# Redesigning a minibinder against a carboxymuconolactone decarboxylase-like domain-containing protein

Target sequence: MKTRIHIDKVESAGYRAVLGLEKFIESTPLTRTHKDLIKIRSSQINGCAFCIDMHTKDARKAGETEQRIYALNAWRDAPFFSEEERAILALTEEVTLITNHVKDETYEQAAKVLDETYLAQVILAIITINVWNRIGITTKLIPA

Starting binder: QPIADDLEVAIEFLEAFEEFLDEFEAEYRANHPGADMHMGNPEYSEAFKEADDEFDAEFRRRQAQ

The predicted pose of the binder on its target:
């Protein structure tokens, strides 16, 4: 495959700002399960193979099951996800597909099951993985 | 509720992370002269991920004390 630029090499200061946003997310009380679901689902929607490979491997190492990962793209019809997880996944999809807007019902369900601070952290985590997806896709990063 | 406590912890964490980035890059360069240091290189990216995981673990241990 043809290589594209490596932003971390060409514009390291800007790339480090994105890394800082990622570290902020890691410092929050967001559970590993919630972070992994957000990262995998957004990466599937955006089609970032590098991101999917990394985050599914990380989730498995952390104890996530194969069956939940396999069913994640069809989570609405799978009985494997809690009310909290389903609210986060719905929000994840709509914030990722932002041009279709975020429905009031989706936001309200998330606000019902998550406190205000945690909801803000979820939204920022969704935004952060979307930044990574865009970097990885635009520069054609390839899974190892 | 004092915002200073939350902000102070966040600033400390991000400052430690900037130091970690400098240290990781310097150490990697010293141990792999001439290496192509970017996340598209699987060897570099795996080394970074391992070091980053350890940085997180060390920071969490410090907070737990």
């Amino acid at each position: 495959m043809k290589t594209r630029i490596h932003i971390d090499k060409v514009e390291s200061a800007g790339y480090r700002a994105v890394l800082g946003l990622e570290k902020f997310i890691e410092s929050t009380p967001l559970t590993r399960t919630h972070k992994d679901l957000i990262k995998i689902r957004s990466s599937q929607i955006n089609g970032c193979a590098f991101c999917i490979d990394m985050h599914t491997k990380d989730a498995r190492k952390a104890g996530e099951t194969e069956q939940r990962i396999y069913a994640l793209n069809a989570w609405r019809d799978a009985p494997f996800f809690s009310e909290e997880e389903r609210a986060i996944l719905a929000l994840t999809e709509e914030v990722t597909l932002i041009t279709n807007h975020v429905k009031d019902e989706t936001y309200e369900q998330a606000a019902k099951v998550l406190d205000e601070t945690y909801l803000a952290q979820v939204i920022l985590a969704i935004i952060t993985i979307n930044v990574w997806n865009r970097i990885g896709i635009t520069t054609k990063l390839i899974p190892a | 509720q004092p915002i200073a406590d939350d902000l102070e912890v966040a600033i400390e964490f991000l400052e430690a992370f900037e130091e970690f980035l400098d240290e990781f890059e310097a150490e990697y360069r010293a141990n792999h002269p001439g290496a192509d240091m970017h996340m598209g290189n699987p060897e570099y990216s795996e080394a970074f991920k391992e070091a980053d995981d350890e940085f997180d673990a060390e920071f969490r241990r410090r907070q737990a004390q």

All structures and effects on binding described here are computed, so they are plausible estimates rather than measurements.

## Step 1: L21->D + D22->Y + G40->V

Together these changes are predicted to diminish binding, and the starting binder remains the working design. In its first helix, L21 lies against target R16 and L19, and D22 forms a salt bridge with R16. Its loop residue G40 only grazes target H6 and L141. The variant cannot be placed reliably. Putting charge on a hydrophobic contact and removing a salt bridge could both hurt, but the effects cannot be separated.

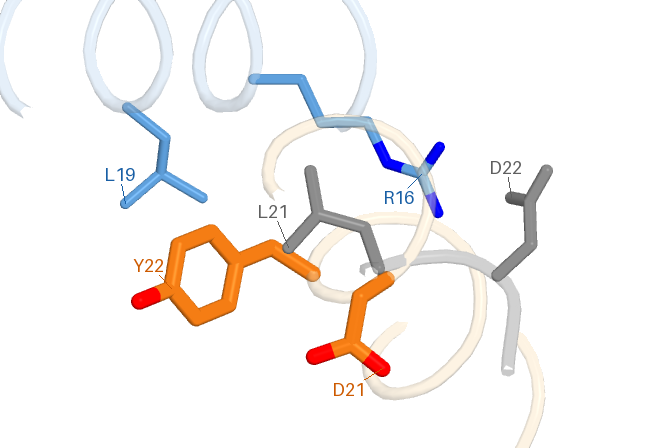
L21->D and D22->Y near target R16 and L19, with the variant overlaid on the earlier pose (old side chains gray, new ones orange, target residues blue). These views use one predicted model apiece and draw its polar contacts as dashes; only those that persist from model to model count as bonds in the text.

## Step 2: E25->Y

Predicted binding is essentially unchanged, so E25 stays. This first-helix glutamate pairs with target R16, whereas tyrosine rests against it. Binder E18 gains a backbone hydrogen bond with R16 and binder F48 reaches target L19, while binder F55 loses target K23. The exchanges seem to cancel.

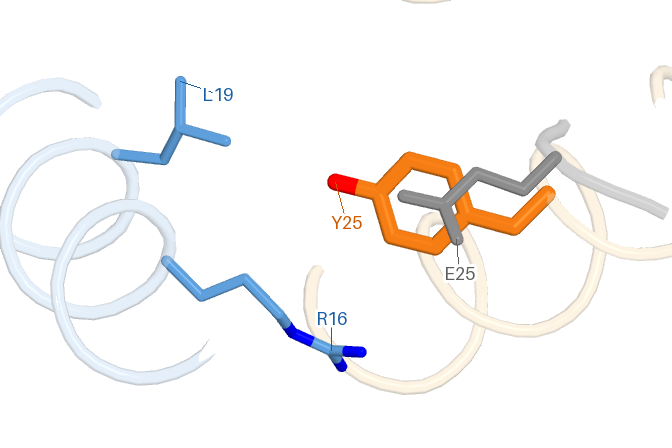
E25->Y with target R16 and L19.

## Step 3: E18->D

This change makes little predicted difference and is not kept. The shorter acid, also in the first helix, preserves the salt bridge to target R16, suggesting that either length serves. Elsewhere, binder D52 comes near the like-charged target E26.

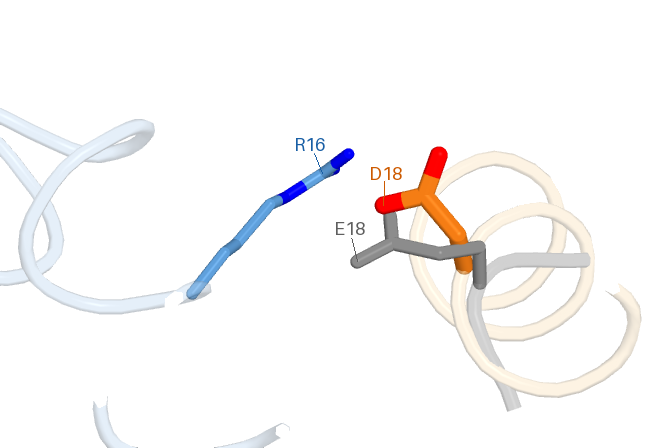
E18->D beside target R16.

## Step 4: D22->Q

The result is a predicted loss, and D22 stays. Glutamine can hydrogen-bond but lacks the charge for a salt bridge with target R16. The variant's placement is too uncertain to read contacts from, but that charge probably matters, which would also fit step 1.

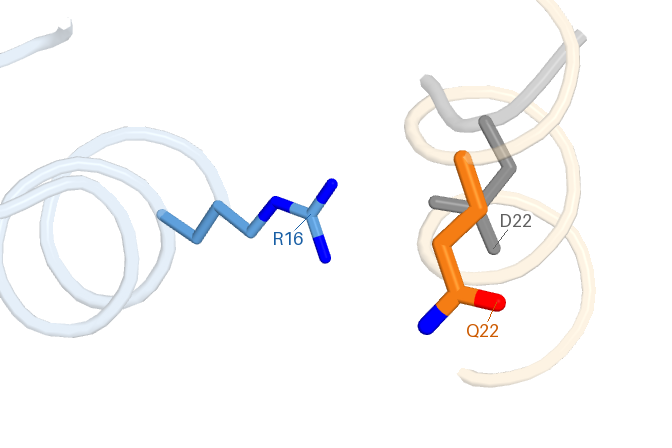
D22->Q beside target R16.

## Step 5: E18->Y

Tyrosine here is predicted to boost binding and enters the working design. It gives up the salt bridge with target R16, instead lying against that residue and hydrogen-bonding to its backbone. With binder D22 and E25 already pairing with the arginine, a ring may add more than another acid does.

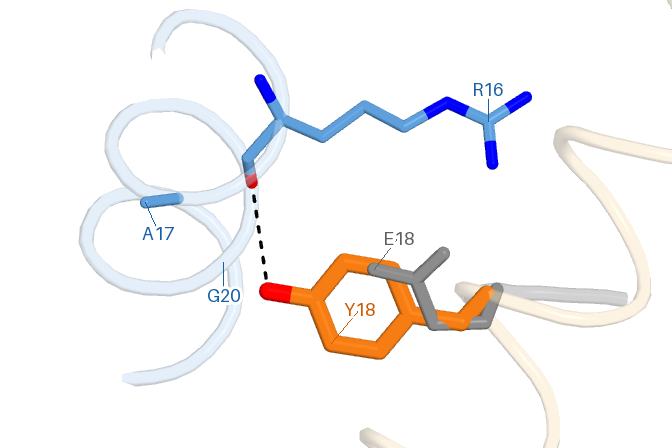
E18->Y with target R16, A17 and G20.

## Step 6: E25->D + D56->H

The pair brings a large predicted loss and is dropped. Binder E25 pairs with target R16, while D56, in the second helix, pairs with target K23 close to the like-charged E26. No dependable pose emerges. Histidine gives up the negative charge and adds bulk, and aspartate shortens the reach toward R16, but neither can be singled out.

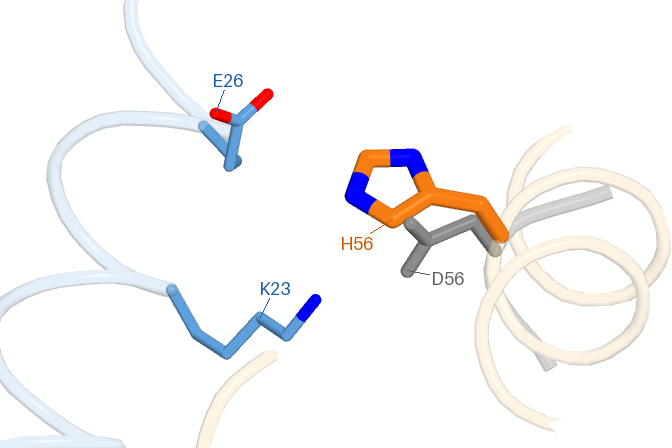
D56->H near target K23 and E26.

## Step 7: H38->F

Phenylalanine is predicted to diminish binding, so H38 stays. In the loop between the binder's helices, the histidine touches target H6 and K9 and hydrogen-bonds to H6. The new ring keeps the packing but has no polar atoms, making the missing hydrogen bond the likely cost.

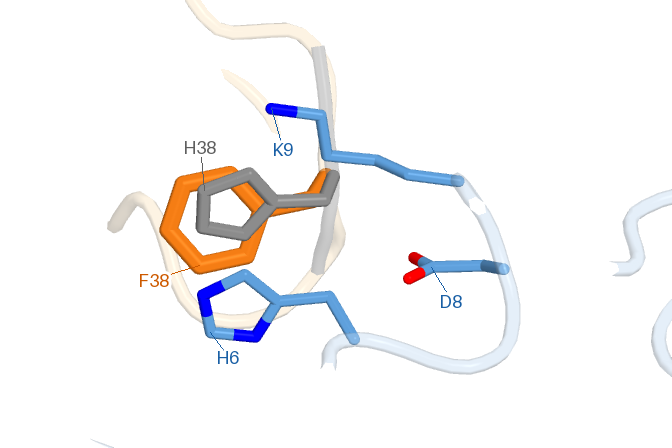
H38->F with target H6, D8 and K9.

## Step 8: D36->S

This change gives a predicted loss and is set aside. Binder D36 forms a salt bridge with target K9, whereas serine makes no lasting contact. Binder H38 also loses its packing against K9, and binder M39 its packing against target D8, so the salt bridge may steady this stretch of loop.

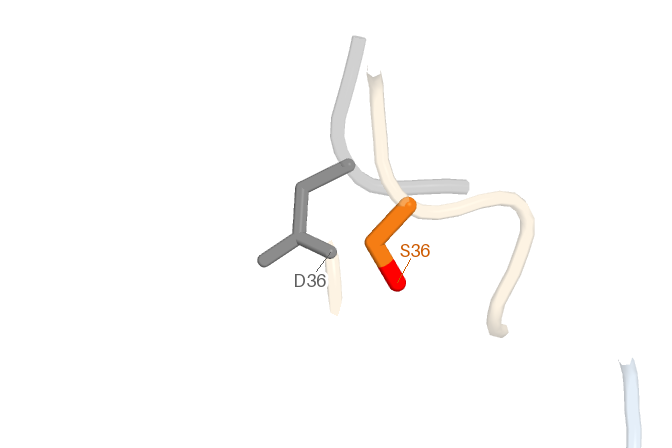
D36->S, with the old binder overlaid on the new pose and no target residue close enough to draw.

## Step 9: S45->F

A predicted gain follows, and F45 joins the working design. The serine, in the second helix, has no consistent contact with the target. Phenylalanine reaches target F50 and M54, presumably burying hydrophobic surface that the small polar side chain leaves unused.

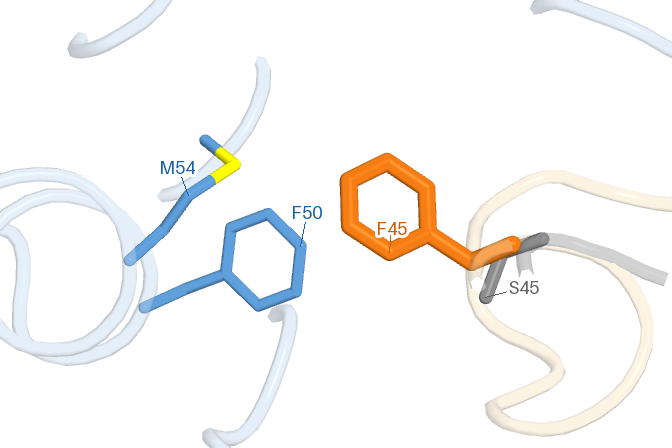
S45->F with target F50 and M54.

## Step 10: F13->M

Methionine is predicted to boost binding and is carried forward. In the first helix, F13 lies against target K23 and S27. M13 keeps only K23 in this model, while binder Y18 gains contact with target G20. A flexible side chain may let the helix settle better, though the contacts alone do not clearly explain the gain.

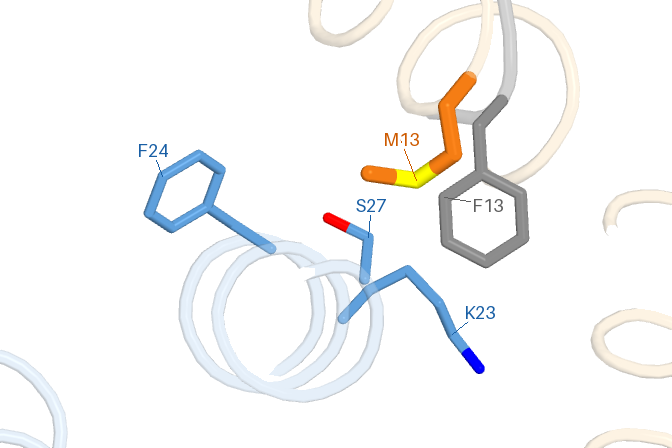
F13->M with target K23, F24 and S27.

## Step 11: H38->Y + D56->L

Predicted binding falls sharply, and neither change is kept. Like the earlier phenylalanine, Y38 touches target H6 and K9 without the hydrogen bond. L56 abandons the salt bridge with target K23 and sets a nonpolar group against target E26. Binder R60 gains a hydrogen bond to the E26 backbone, but binder Y18 loses target G20. Both changes sacrifice polar interactions, so both may contribute.

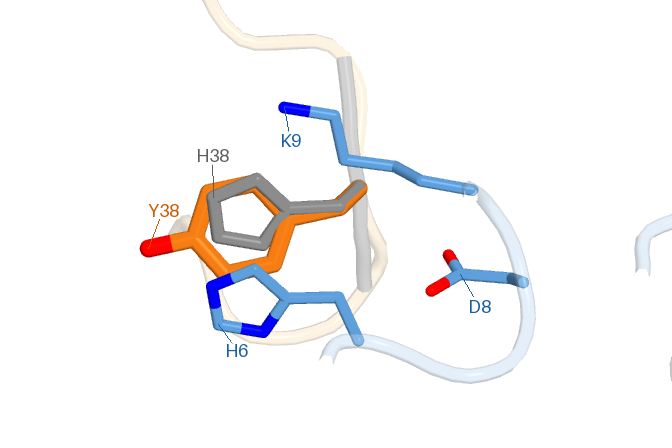
H38->Y with target H6, D8 and K9.

## Step 12: K49->R + D56->S

This pair yields a predicted gain, and both enter the working design. In the second helix, R49 preserves the lysine's salt bridge with target D58 and adds contact with target M54. S56 hydrogen-bonds to target K23 and E26, trading a salt bridge for relief from like-charge repulsion. A small polar group may suit this mixed-charge spot better than histidine or leucine, although position 56 is never changed alone.

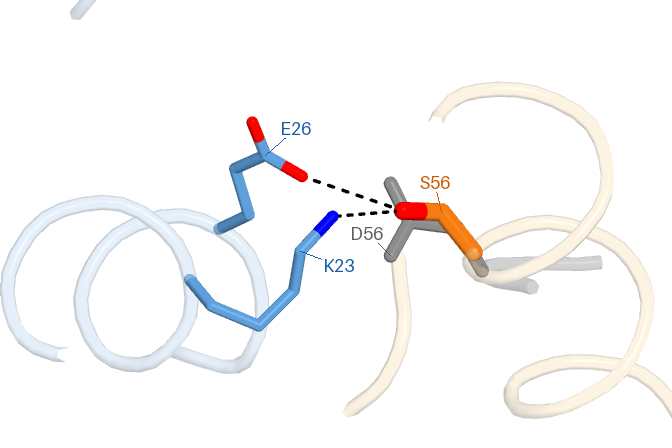
D56->S with target K23 and E26.

## Step 13: L7->P + V9->L + A10->V

These first-helix changes are predicted to boost binding, and all are kept. Positions 7 and 9 make no persistent target contact before or after, while V10 offers target F24 a larger hydrophobic group than alanine. Binder P2 now meets target P29, and binder I3 lies against target S27 with a hydrogen bond between their backbones, though binder F17 loses target G20. The binder's N-terminus may be better seated, but no single change can claim the credit.

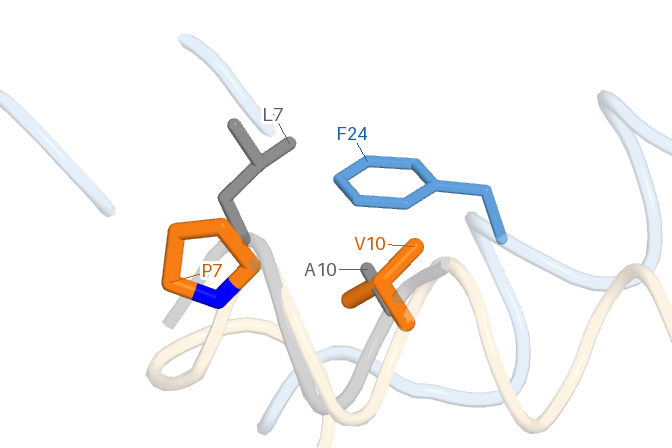
A10->V and L7->P, shown with target F24.

## Step 14: A4->L

Leucine brings a predicted loss, so A4 remains. In the binder's N-terminal loop, alanine nestles against target F24 and T28 and shares a backbone hydrogen bond with target S27. Leucine keeps only T28. Binder I3 also loses its hydrogen bond to S27, and binder M13 loses the S27 contact it has by now acquired. The extra bulk probably pries the loop away.

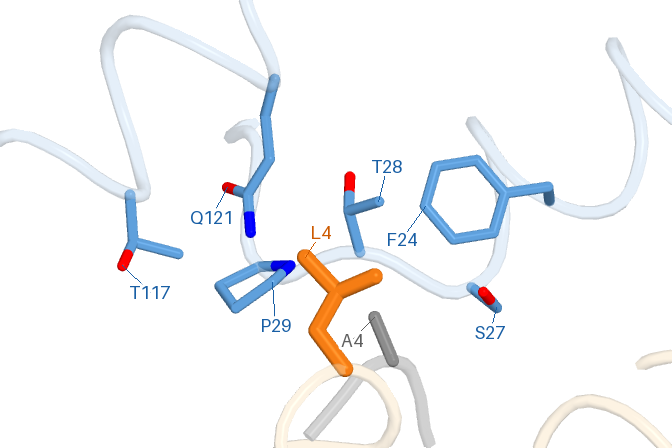
A4->L with target F24, S27, T28, P29, T117 and Q121.

## Step 15: D52->N

The predicted effect is negligible, and D52 stays. This second-helix aspartate pairs with target K23 but sits near target E26. Asparagine hydrogen-bonds to K23 instead, and shedding the repulsion plausibly offsets losing the salt bridge.

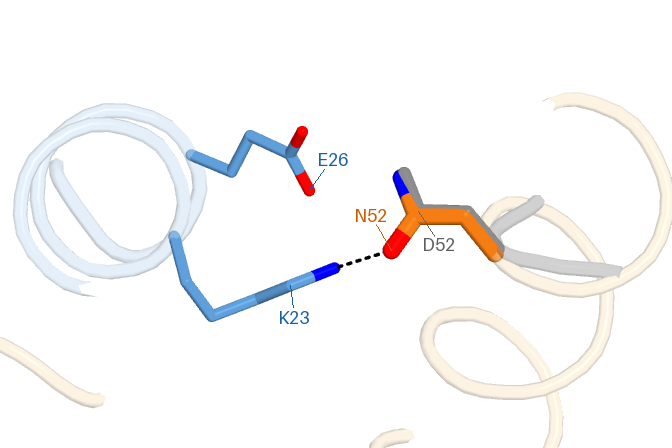
D52->N with target K23 and E26.

## Step 16: P42->F + R49->P

These changes are predicted to diminish binding greatly and are discarded. In the second helix, P42 touches target A144, while R49 engages target M54 and D58. The variant has no trustworthy pose. Proline at 49 cannot form the salt bridge and may distort the helix, and phenylalanine may crowd its site, but their shares are unknown.

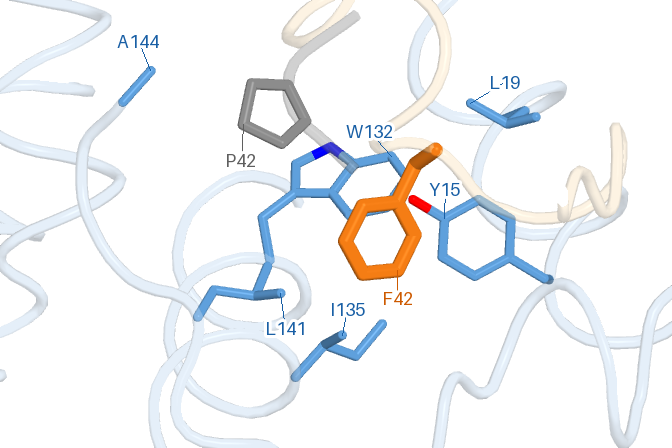
P42->F overlaid on the earlier pose, with target Y15, L19, W132, I135, L141 and A144.

## The final design

The best design overall comes from step 13 and carries L7->P + V9->L + A10->V + F13->M + E18->Y + S45->F + K49->R + D56->S. Its interface is confidently modelled, with a large predicted gain over the start.

Final binder: QPIADDPELVIEMLEAFYEFLDEFEAEYRANHPGADMHMGNPEYFEAFREADDEFSAEFRRRQAQ

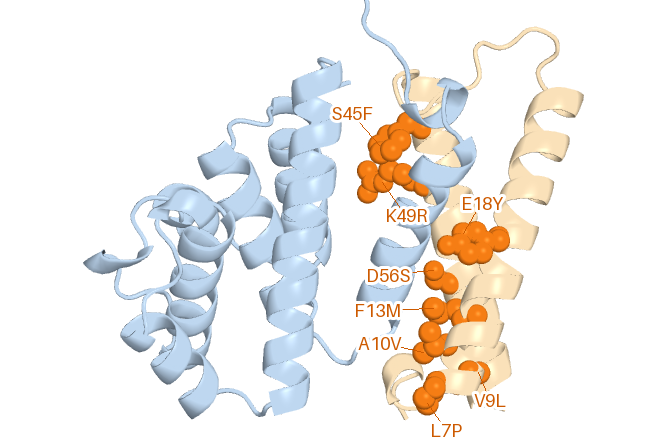
The final complex, with the target pale blue, the binder pale orange and side chains that differ from the start as orange spheres.

## What this target wants

The predictions favor nonpolar contact along target L19, G20, K23 and F24, supplied by binder V10, M13, L14, F17 and L21, and an aromatic ring at binder 45 against target F50 and M54. Around target R16, they favor an acid at binder 22 and tyrosine at 18, with glutamate or tyrosine tolerated at 25.

In the binder's central loop, they prefer D36 opposite target K9 and a hydrogen-bonding H38 beside target H6, while M39 holds target D8 and Y15. The N-terminal loop appears to need a small residue at 4 to lie close to target S27. In the second helix, the favored combination is R49 toward target D58 and S56 by target K23 and E26, with either aspartate or asparagine at 52.

The predictions argue against neutralizing binder 22 or 36, putting phenylalanine at 38 and enlarging 4. Less certainly, since these appear only in combinations, they disfavor charge at 21, bulk at 42 or 56, and proline at 49.